# Reshaping a Minibinder Surface for Rebeccamycin O-methyltransferase

The target is rebeccamycin O-methyltransferase, a bacterial enzyme.

Target sequence: MRDALRDEMIKKICVRDADNILDVGCGDGTFLHELTRWKDVEGYGIDESEDKILIAKQTWPELHFETGYSDFLSFDDNSFRVITVCDDFHTFKDPQKFVDEAFRVLVPGGRLYVGESALPEALRIVSNIPSYLTSGDDRRHSTYETLEYFKNAGLTKFRVYKKKRLLLISAKKPLE

Starting binder sequence: METEEERIERAVSYLENEPLLEYIRENFSPDSIRVYPSESFPDDDSEPDPSDVEAALRAEEVVLSFDPPQ

No effect described here has been tested at the bench; the structures and the outcomes alike are computed predictions.

## 1. p.Leu15Met

For the p.Leu15Met variant, the predicted strength of binding grows by a large margin. Binder residue 15 lies in the first helix, where Leu15 rests against target Lys162 and its backbone hydrogen-bonds to that lysine. Met15 keeps the side-chain contact, but the backbone bond is no longer seen. Some contacts elsewhere also disappear, including the hydrogen bonds from the side chains of binder Ser65 and Asp67 to the target backbone. Methionine is longer and more flexible than leucine, which may suit the lysine's aliphatic chain, yet the contacts alone do not account for so large a gain. Met15 enters the parent sequence.

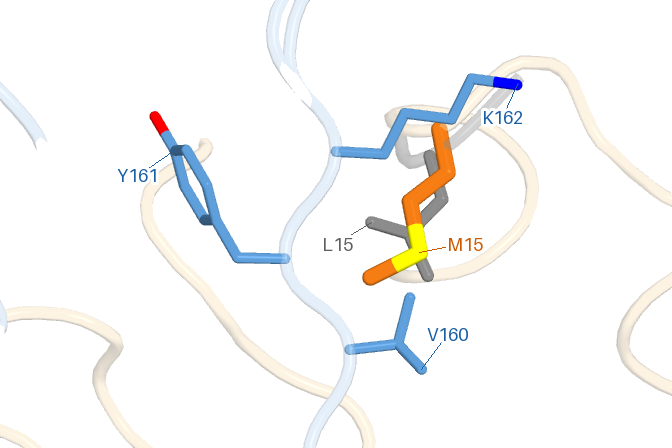
Close-up of p.Leu15Met, with the old side chain in gray, the new one in orange and target residues Val160, Tyr161 and Lys162 in blue. Only one of the repeated predictions is pictured each time, with dashes for its possible hydrogen bonds; the text goes by what most predictions agree on, which may be fewer bonds.

## 2. p.Leu64Ile

In this binder, p.Leu64Ile is predicted to reduce binding greatly. Residue 64 sits in the binder's second strand, whose backbone pairs with the backbone of target Val160. That pairing survives the mutation. Elsewhere, binder Tyr36 no longer rests on target Arg159 and Glu61 loses its salt bridge with Lys12, while Asp45 gains one with Lys157. Isoleucine is as greasy as leucine but branches closer to the backbone, so side-chain shape may matter here; the contacts do not settle it. The parent sequence keeps Leu64.

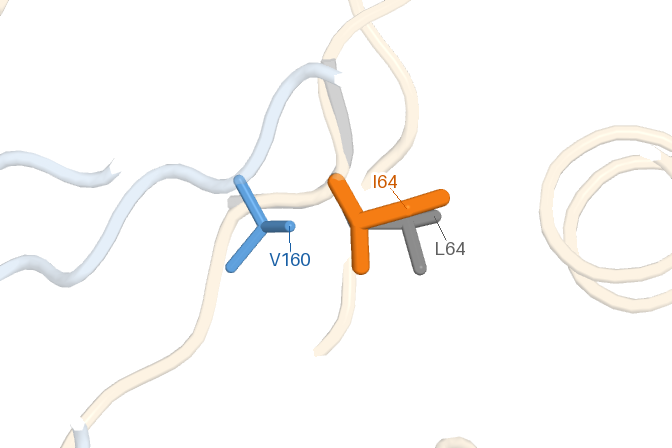
Close-up of p.Leu64Ile, with target residue Val160.

## 3. p.Pro19Val/p.Asp45His

As a variant of the parent sequence, p.Pro19Val/p.Asp45His is predicted to be an equally effective binder of the target. Pro19, in the second helix, makes only slight contact with target Tyr144, whereas Val19 lies firmly against it. Asp45, in a loop, forms a salt bridge with target Lys172, and His45 has no lasting contact. The added nonpolar contact may offset the lost charge pairing, but the two mutations are not tested apart. The parent sequence is unchanged.

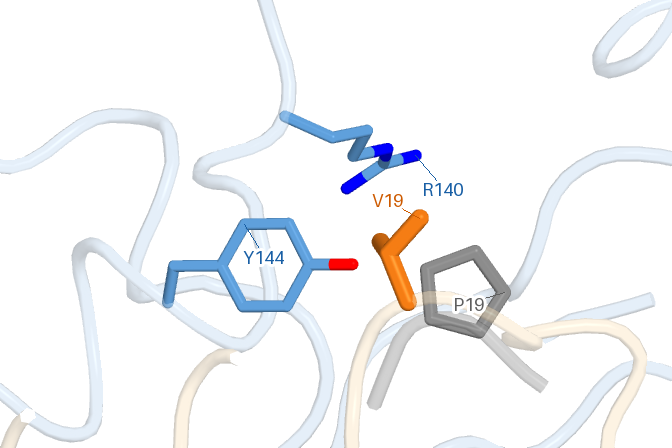
Close-up of p.Pro19Val, with target residues Arg140 and Tyr144.

## 4. p.Glu60Ile

Where p.Glu60Ile is made, this binder's predicted affinity slips badly. Glu60 is a loop residue that only grazes target Lys163. The model finds no reliable placement for the variant on the target, so its new contacts cannot be read. One plausible reason is that isoleucine removes a negative charge beside a positive lysine and puts a greasy side chain in its place. Glu60 stays in the parent sequence.

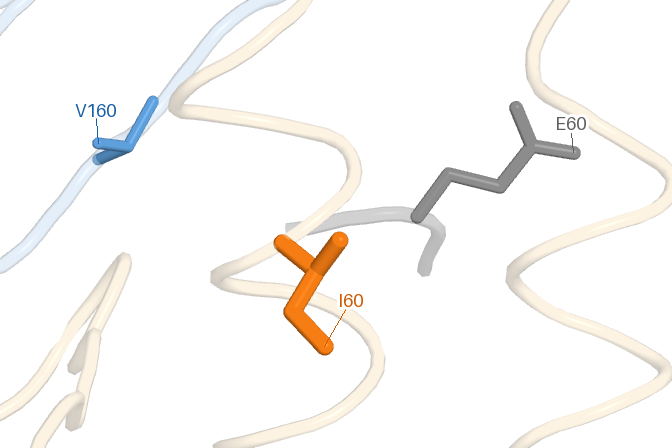
Close-up of p.Glu60Ile, with the variant laid onto the earlier design's pose and target residue Val160 shown.

## 5. p.Asp43Asn

p.Asp43Asn on the target: probable impairment, according to the prediction. Asp43 lies in a binder loop and forms salt bridges with target Arg16 and Arg81. Asn43 is almost the same size but uncharged, and it rests against Arg111 instead. Nearby, Phe41 gains contact with target Tyr161 and the backbone of Asp44 hydrogen-bonds to Arg159. These additions do not seem to make up for the lost charge pairing, the likeliest cause of the decline. The parent sequence retains Asp43.

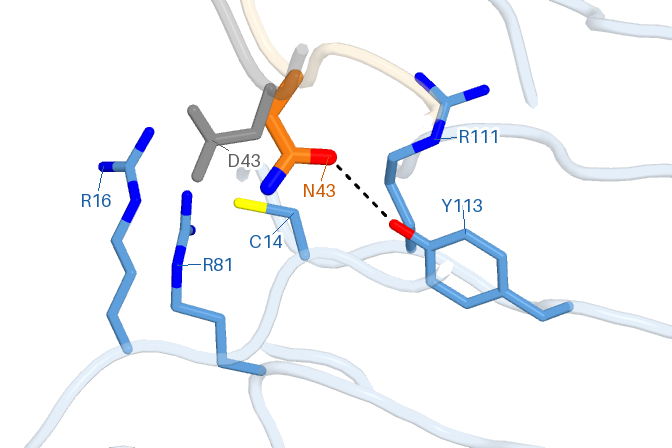
Close-up of p.Asp43Asn, with target residues Cys14, Arg16, Arg81, Arg111 and Tyr113.

## 6. p.Pro68Met

Predicted binding of the target by this binder after p.Pro68Met remains comparable. Pro68, near the end of the chain, sits against target Thr156 and Phe158. Met68 keeps the contact with Phe158 and exchanges Thr156 for Lys151. Around it, binder Pro69 gives up its own contact with Lys151 and Glu61 loses its salt bridge with Lys12, while Asp45 gains one with Lys157. Both side chains are nonpolar, which probably explains why either can cover Phe158. The mutation is not carried forward.

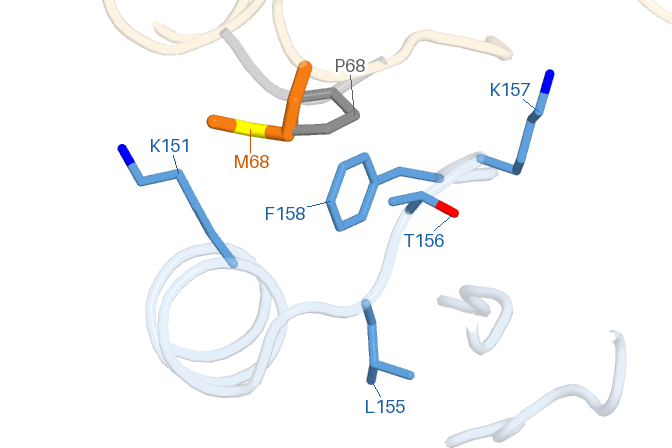
Close-up of p.Pro68Met, with target residues Lys151, Leu155, Thr156, Lys157 and Phe158.

## 7. p.Pro69Asp

For the p.Pro69Asp variant, the predicted strength of binding shrinks sharply. Pro69, the next-to-last residue, lies against target Lys151. Asp69 has the opposite charge to that lysine, yet no salt bridge appears and the side chain makes no lasting contact. Neighboring Pro68 picks up contact with Lys151, without rescuing the result. The loss of a nonpolar surface at position 69 is a reasonable explanation. Pro69 remains in the parent sequence.

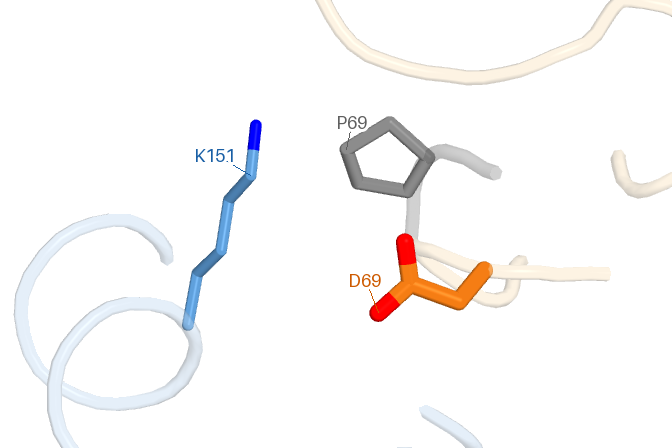
Close-up of p.Pro69Asp, with target residue Lys151.

## 8. p.Phe66Met

In this binder, p.Phe66Met is predicted to reduce binding greatly. Phe66, in the second strand, covers target Leu147, Phe158 and Val160, and its backbone pairs with that of Phe158. Met66 preserves the backbone pairing and two of the side-chain contacts but loses Val160. Binder Phe28 also gives up its contacts with Leu147 and Lys151. Methionine is nonpolar but lacks an aromatic ring, so it probably fills this greasy patch less well. Phe66 is kept.

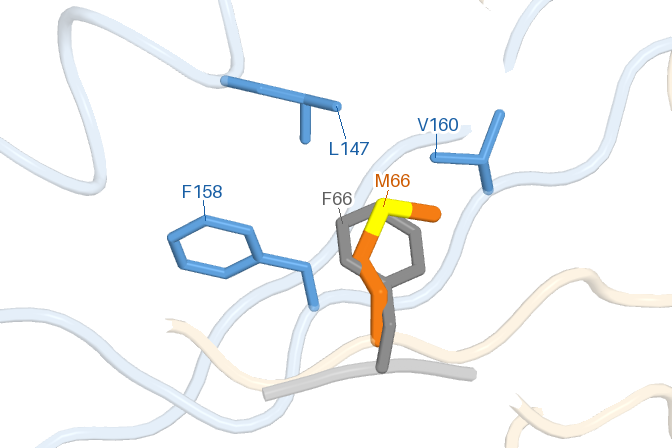
Close-up of p.Phe66Met, with target residues Leu147, Phe158 and Val160.

## 9. p.Phe41Asp

As a variant of the parent sequence, p.Phe41Asp is predicted to be a stronger binder of the target. Phe41 is a loop residue with broad contacts: it touches target Lys12, Tyr113, Arg159, Leu168 and Ser170, and its backbone pairs with Lys12. Asp41 gives all of these up, resting instead on Cys14 and forming a salt bridge with Arg16. Binder Ser40 now hydrogen-bonds to Arg159 through both backbone and side chain, although Asp45 loses its salt bridge with Lys172. The gain suggests that a negative charge suits this arginine-containing area better than a large aromatic ring. Asp41 joins Met15 in the parent sequence.

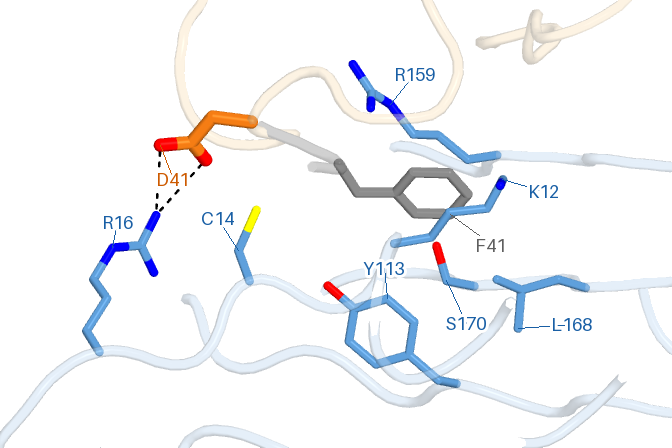
Close-up of p.Phe41Asp, with target residues Lys12, Cys14, Arg16, Tyr113, Arg159, Leu168 and Ser170.

## 10. p.Ser38Ala

Where p.Ser38Ala is made, this binder's predicted affinity is preserved. Loop residue Ser38 lies against target Lys12 and Tyr161, and Ala38 does the same. The mutation removes a hydroxyl group that has no hydrogen bond to the target in the model, which fits the lack of change. The parent sequence keeps Ser38.

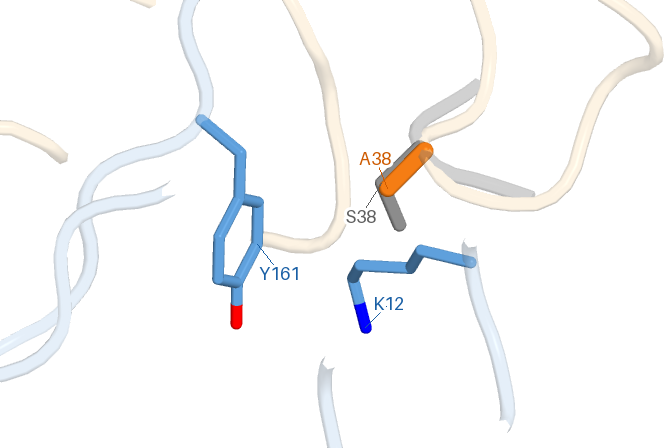
Close-up of p.Ser38Ala, with target residues Lys12 and Tyr161.

## 11. p.Ser40Asp

p.Ser40Asp on the target: probable impairment, again as a prediction. Ser40 hydrogen-bonds to target Arg159 through both its backbone and its side chain. In Asp40 only the backbone bond remains, and no salt bridge with the arginine forms despite the opposite charges. Losing the side-chain bond may explain the decline. Ser40 stays.

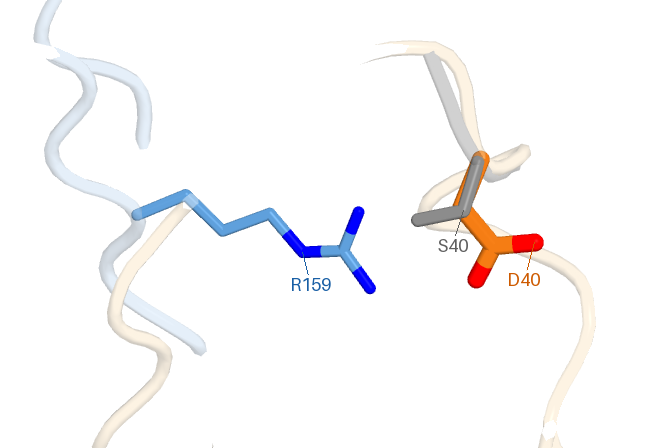
Close-up of p.Ser40Asp, with target residue Arg159.

## 12. p.Tyr23Asn/p.Phe66Asp

Predicted binding of the target by this binder after p.Tyr23Asn/p.Phe66Asp deteriorates severely. Tyr23, in the second helix, rests on target Tyr144 and Glu148 and hydrogen-bonds to Glu148; Phe66 covers Leu147, Phe158 and Val160. The variant has no trustworthy modeled placement, so neither new side chain can be assigned contacts. Both mutations replace an aromatic ring with a smaller polar group, a likely source of trouble, but their separate shares are unknown. The parent sequence retains both aromatics.

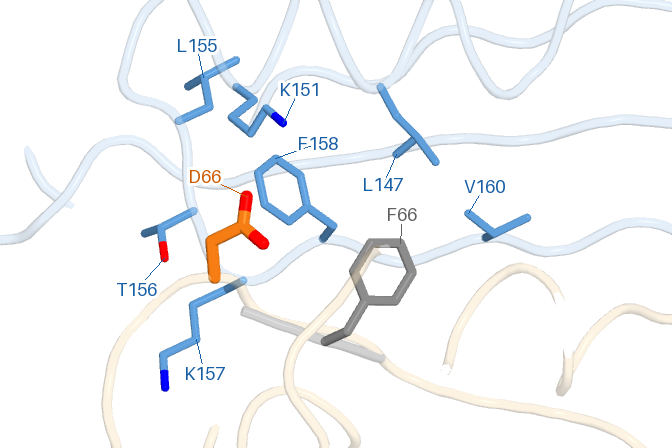
Close-up of p.Phe66Asp, with the variant laid onto the earlier design's pose and target residues Leu147, Lys151, Leu155, Thr156, Lys157, Phe158 and Val160 shown.

## 13. p.Glu39Leu

For the p.Glu39Leu variant, the predicted strength of binding persists. Glu39, in a loop, makes only slight contact with target Lys11 and Lys12. Leu39 lies more fully against both but carries no charge to attract them. These effects may roughly cancel. Glu39 remains in the parent sequence.

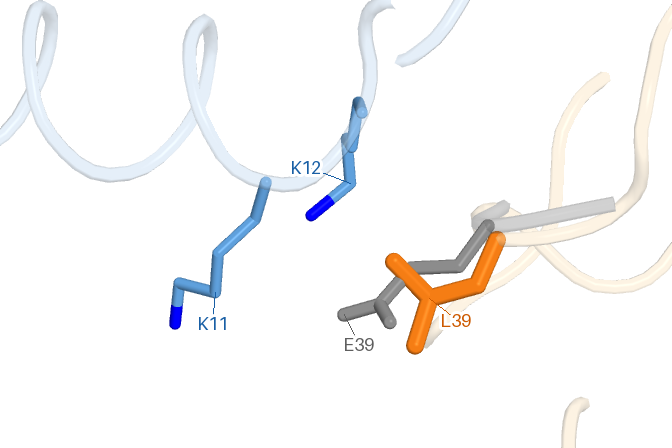
Close-up of p.Glu39Leu, with target residues Lys11 and Lys12.

## 14. p.Asn17Asp/p.Pro19Ala

In this binder, p.Asn17Asp/p.Pro19Ala is predicted to boost binding. Asn17 is a loop residue that hydrogen-bonds to target Tyr144. Asp17 keeps that bond and adds contact and a salt bridge with Lys162. At position 19, alanine touches Tyr144 as lightly as proline does. The new charge pairing is a plausible source of the gain, although the mutations are not separated. Both are carried forward.

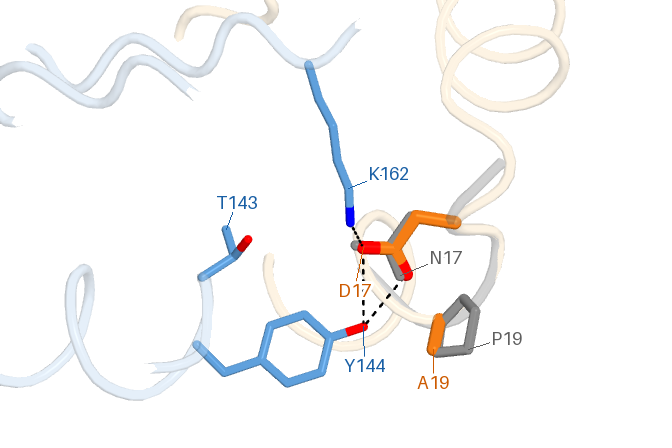
Close-up of p.Asn17Asp/p.Pro19Ala, with target residues Thr143, Tyr144 and Lys162.

## 15. p.Glu39Asn/p.Phe66Gly

As a variant of the parent sequence, p.Glu39Asn/p.Phe66Gly is predicted to be a weaker binder of the target. Asn39 loses the slight contact Glu39 has with Lys11 and Lys12. Gly66 still pairs through its backbone with target Phe158, but every side-chain contact with Leu147, Phe158 and Val160 is gone. Asp17 also loses its hydrogen bond to Tyr144. The missing aromatic ring probably contributes, though the pair leaves its share uncertain. The parent sequence stands.

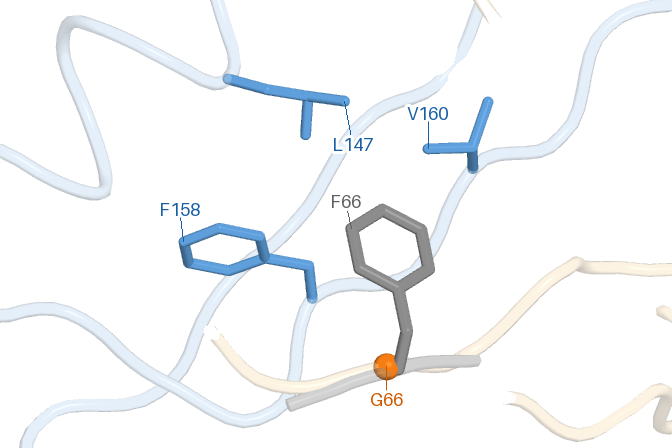
Close-up of p.Phe66Gly, with target residues Leu147, Phe158 and Val160.

## What this target wants from a binder

The best design overall is the parent sequence left after the fourteenth variant. It carries p.Leu15Met, p.Asn17Asp, p.Pro19Ala and p.Phe41Asp, and its predicted binding is far stronger than that of the starting design.

Final binder sequence: METEEERIERAVSYMEDEALLEYIRENFSPDSIRVYPSESDPDDDSEPDPSDVEAALRAEEVVLSFDPPQ

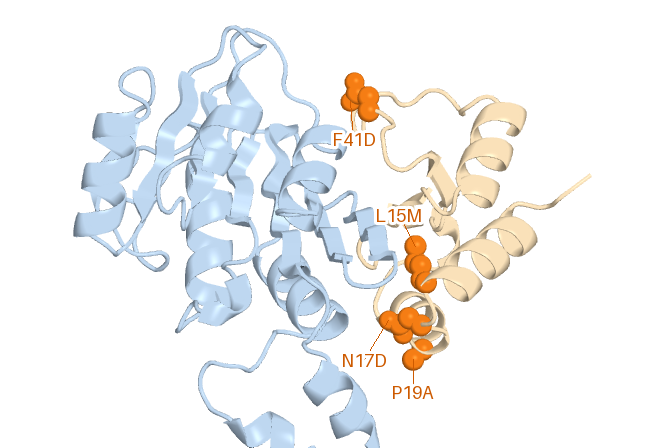
The whole final complex, with the target in pale blue, the binder in pale orange and the side chains that differ from the start as orange spheres.

The predictions favor a greasy core flanked by well-placed negative charges. At position 66, phenylalanine covers target Leu147, Phe158 and Val160; methionine is worse there, and aspartate and glycine appear only in weaker double variants. Position 64 favors leucine over isoleucine, and position 69 favors proline over aspartate. Position 68 accepts proline or methionine, and position 15 prefers methionine to leucine.

Acids are favored at 41 and 43, near target Arg16, and at 60, near Lys163. Aspartate at 17 probably helps by pairing with Lys162, but it was tested only together with p.Pro19Ala. Opposite charge alone is no guarantee: aspartate disappoints at 40, where serine hydrogen-bonds to Arg159, and at 69.

Positions 38 and 39 are more forgiving, accepting alanine and leucine respectively. What the predictions advise against is trimming the aromatic at 66, neutralizing the acids at 43 and 60, or adding charge without a partner it can actually reach.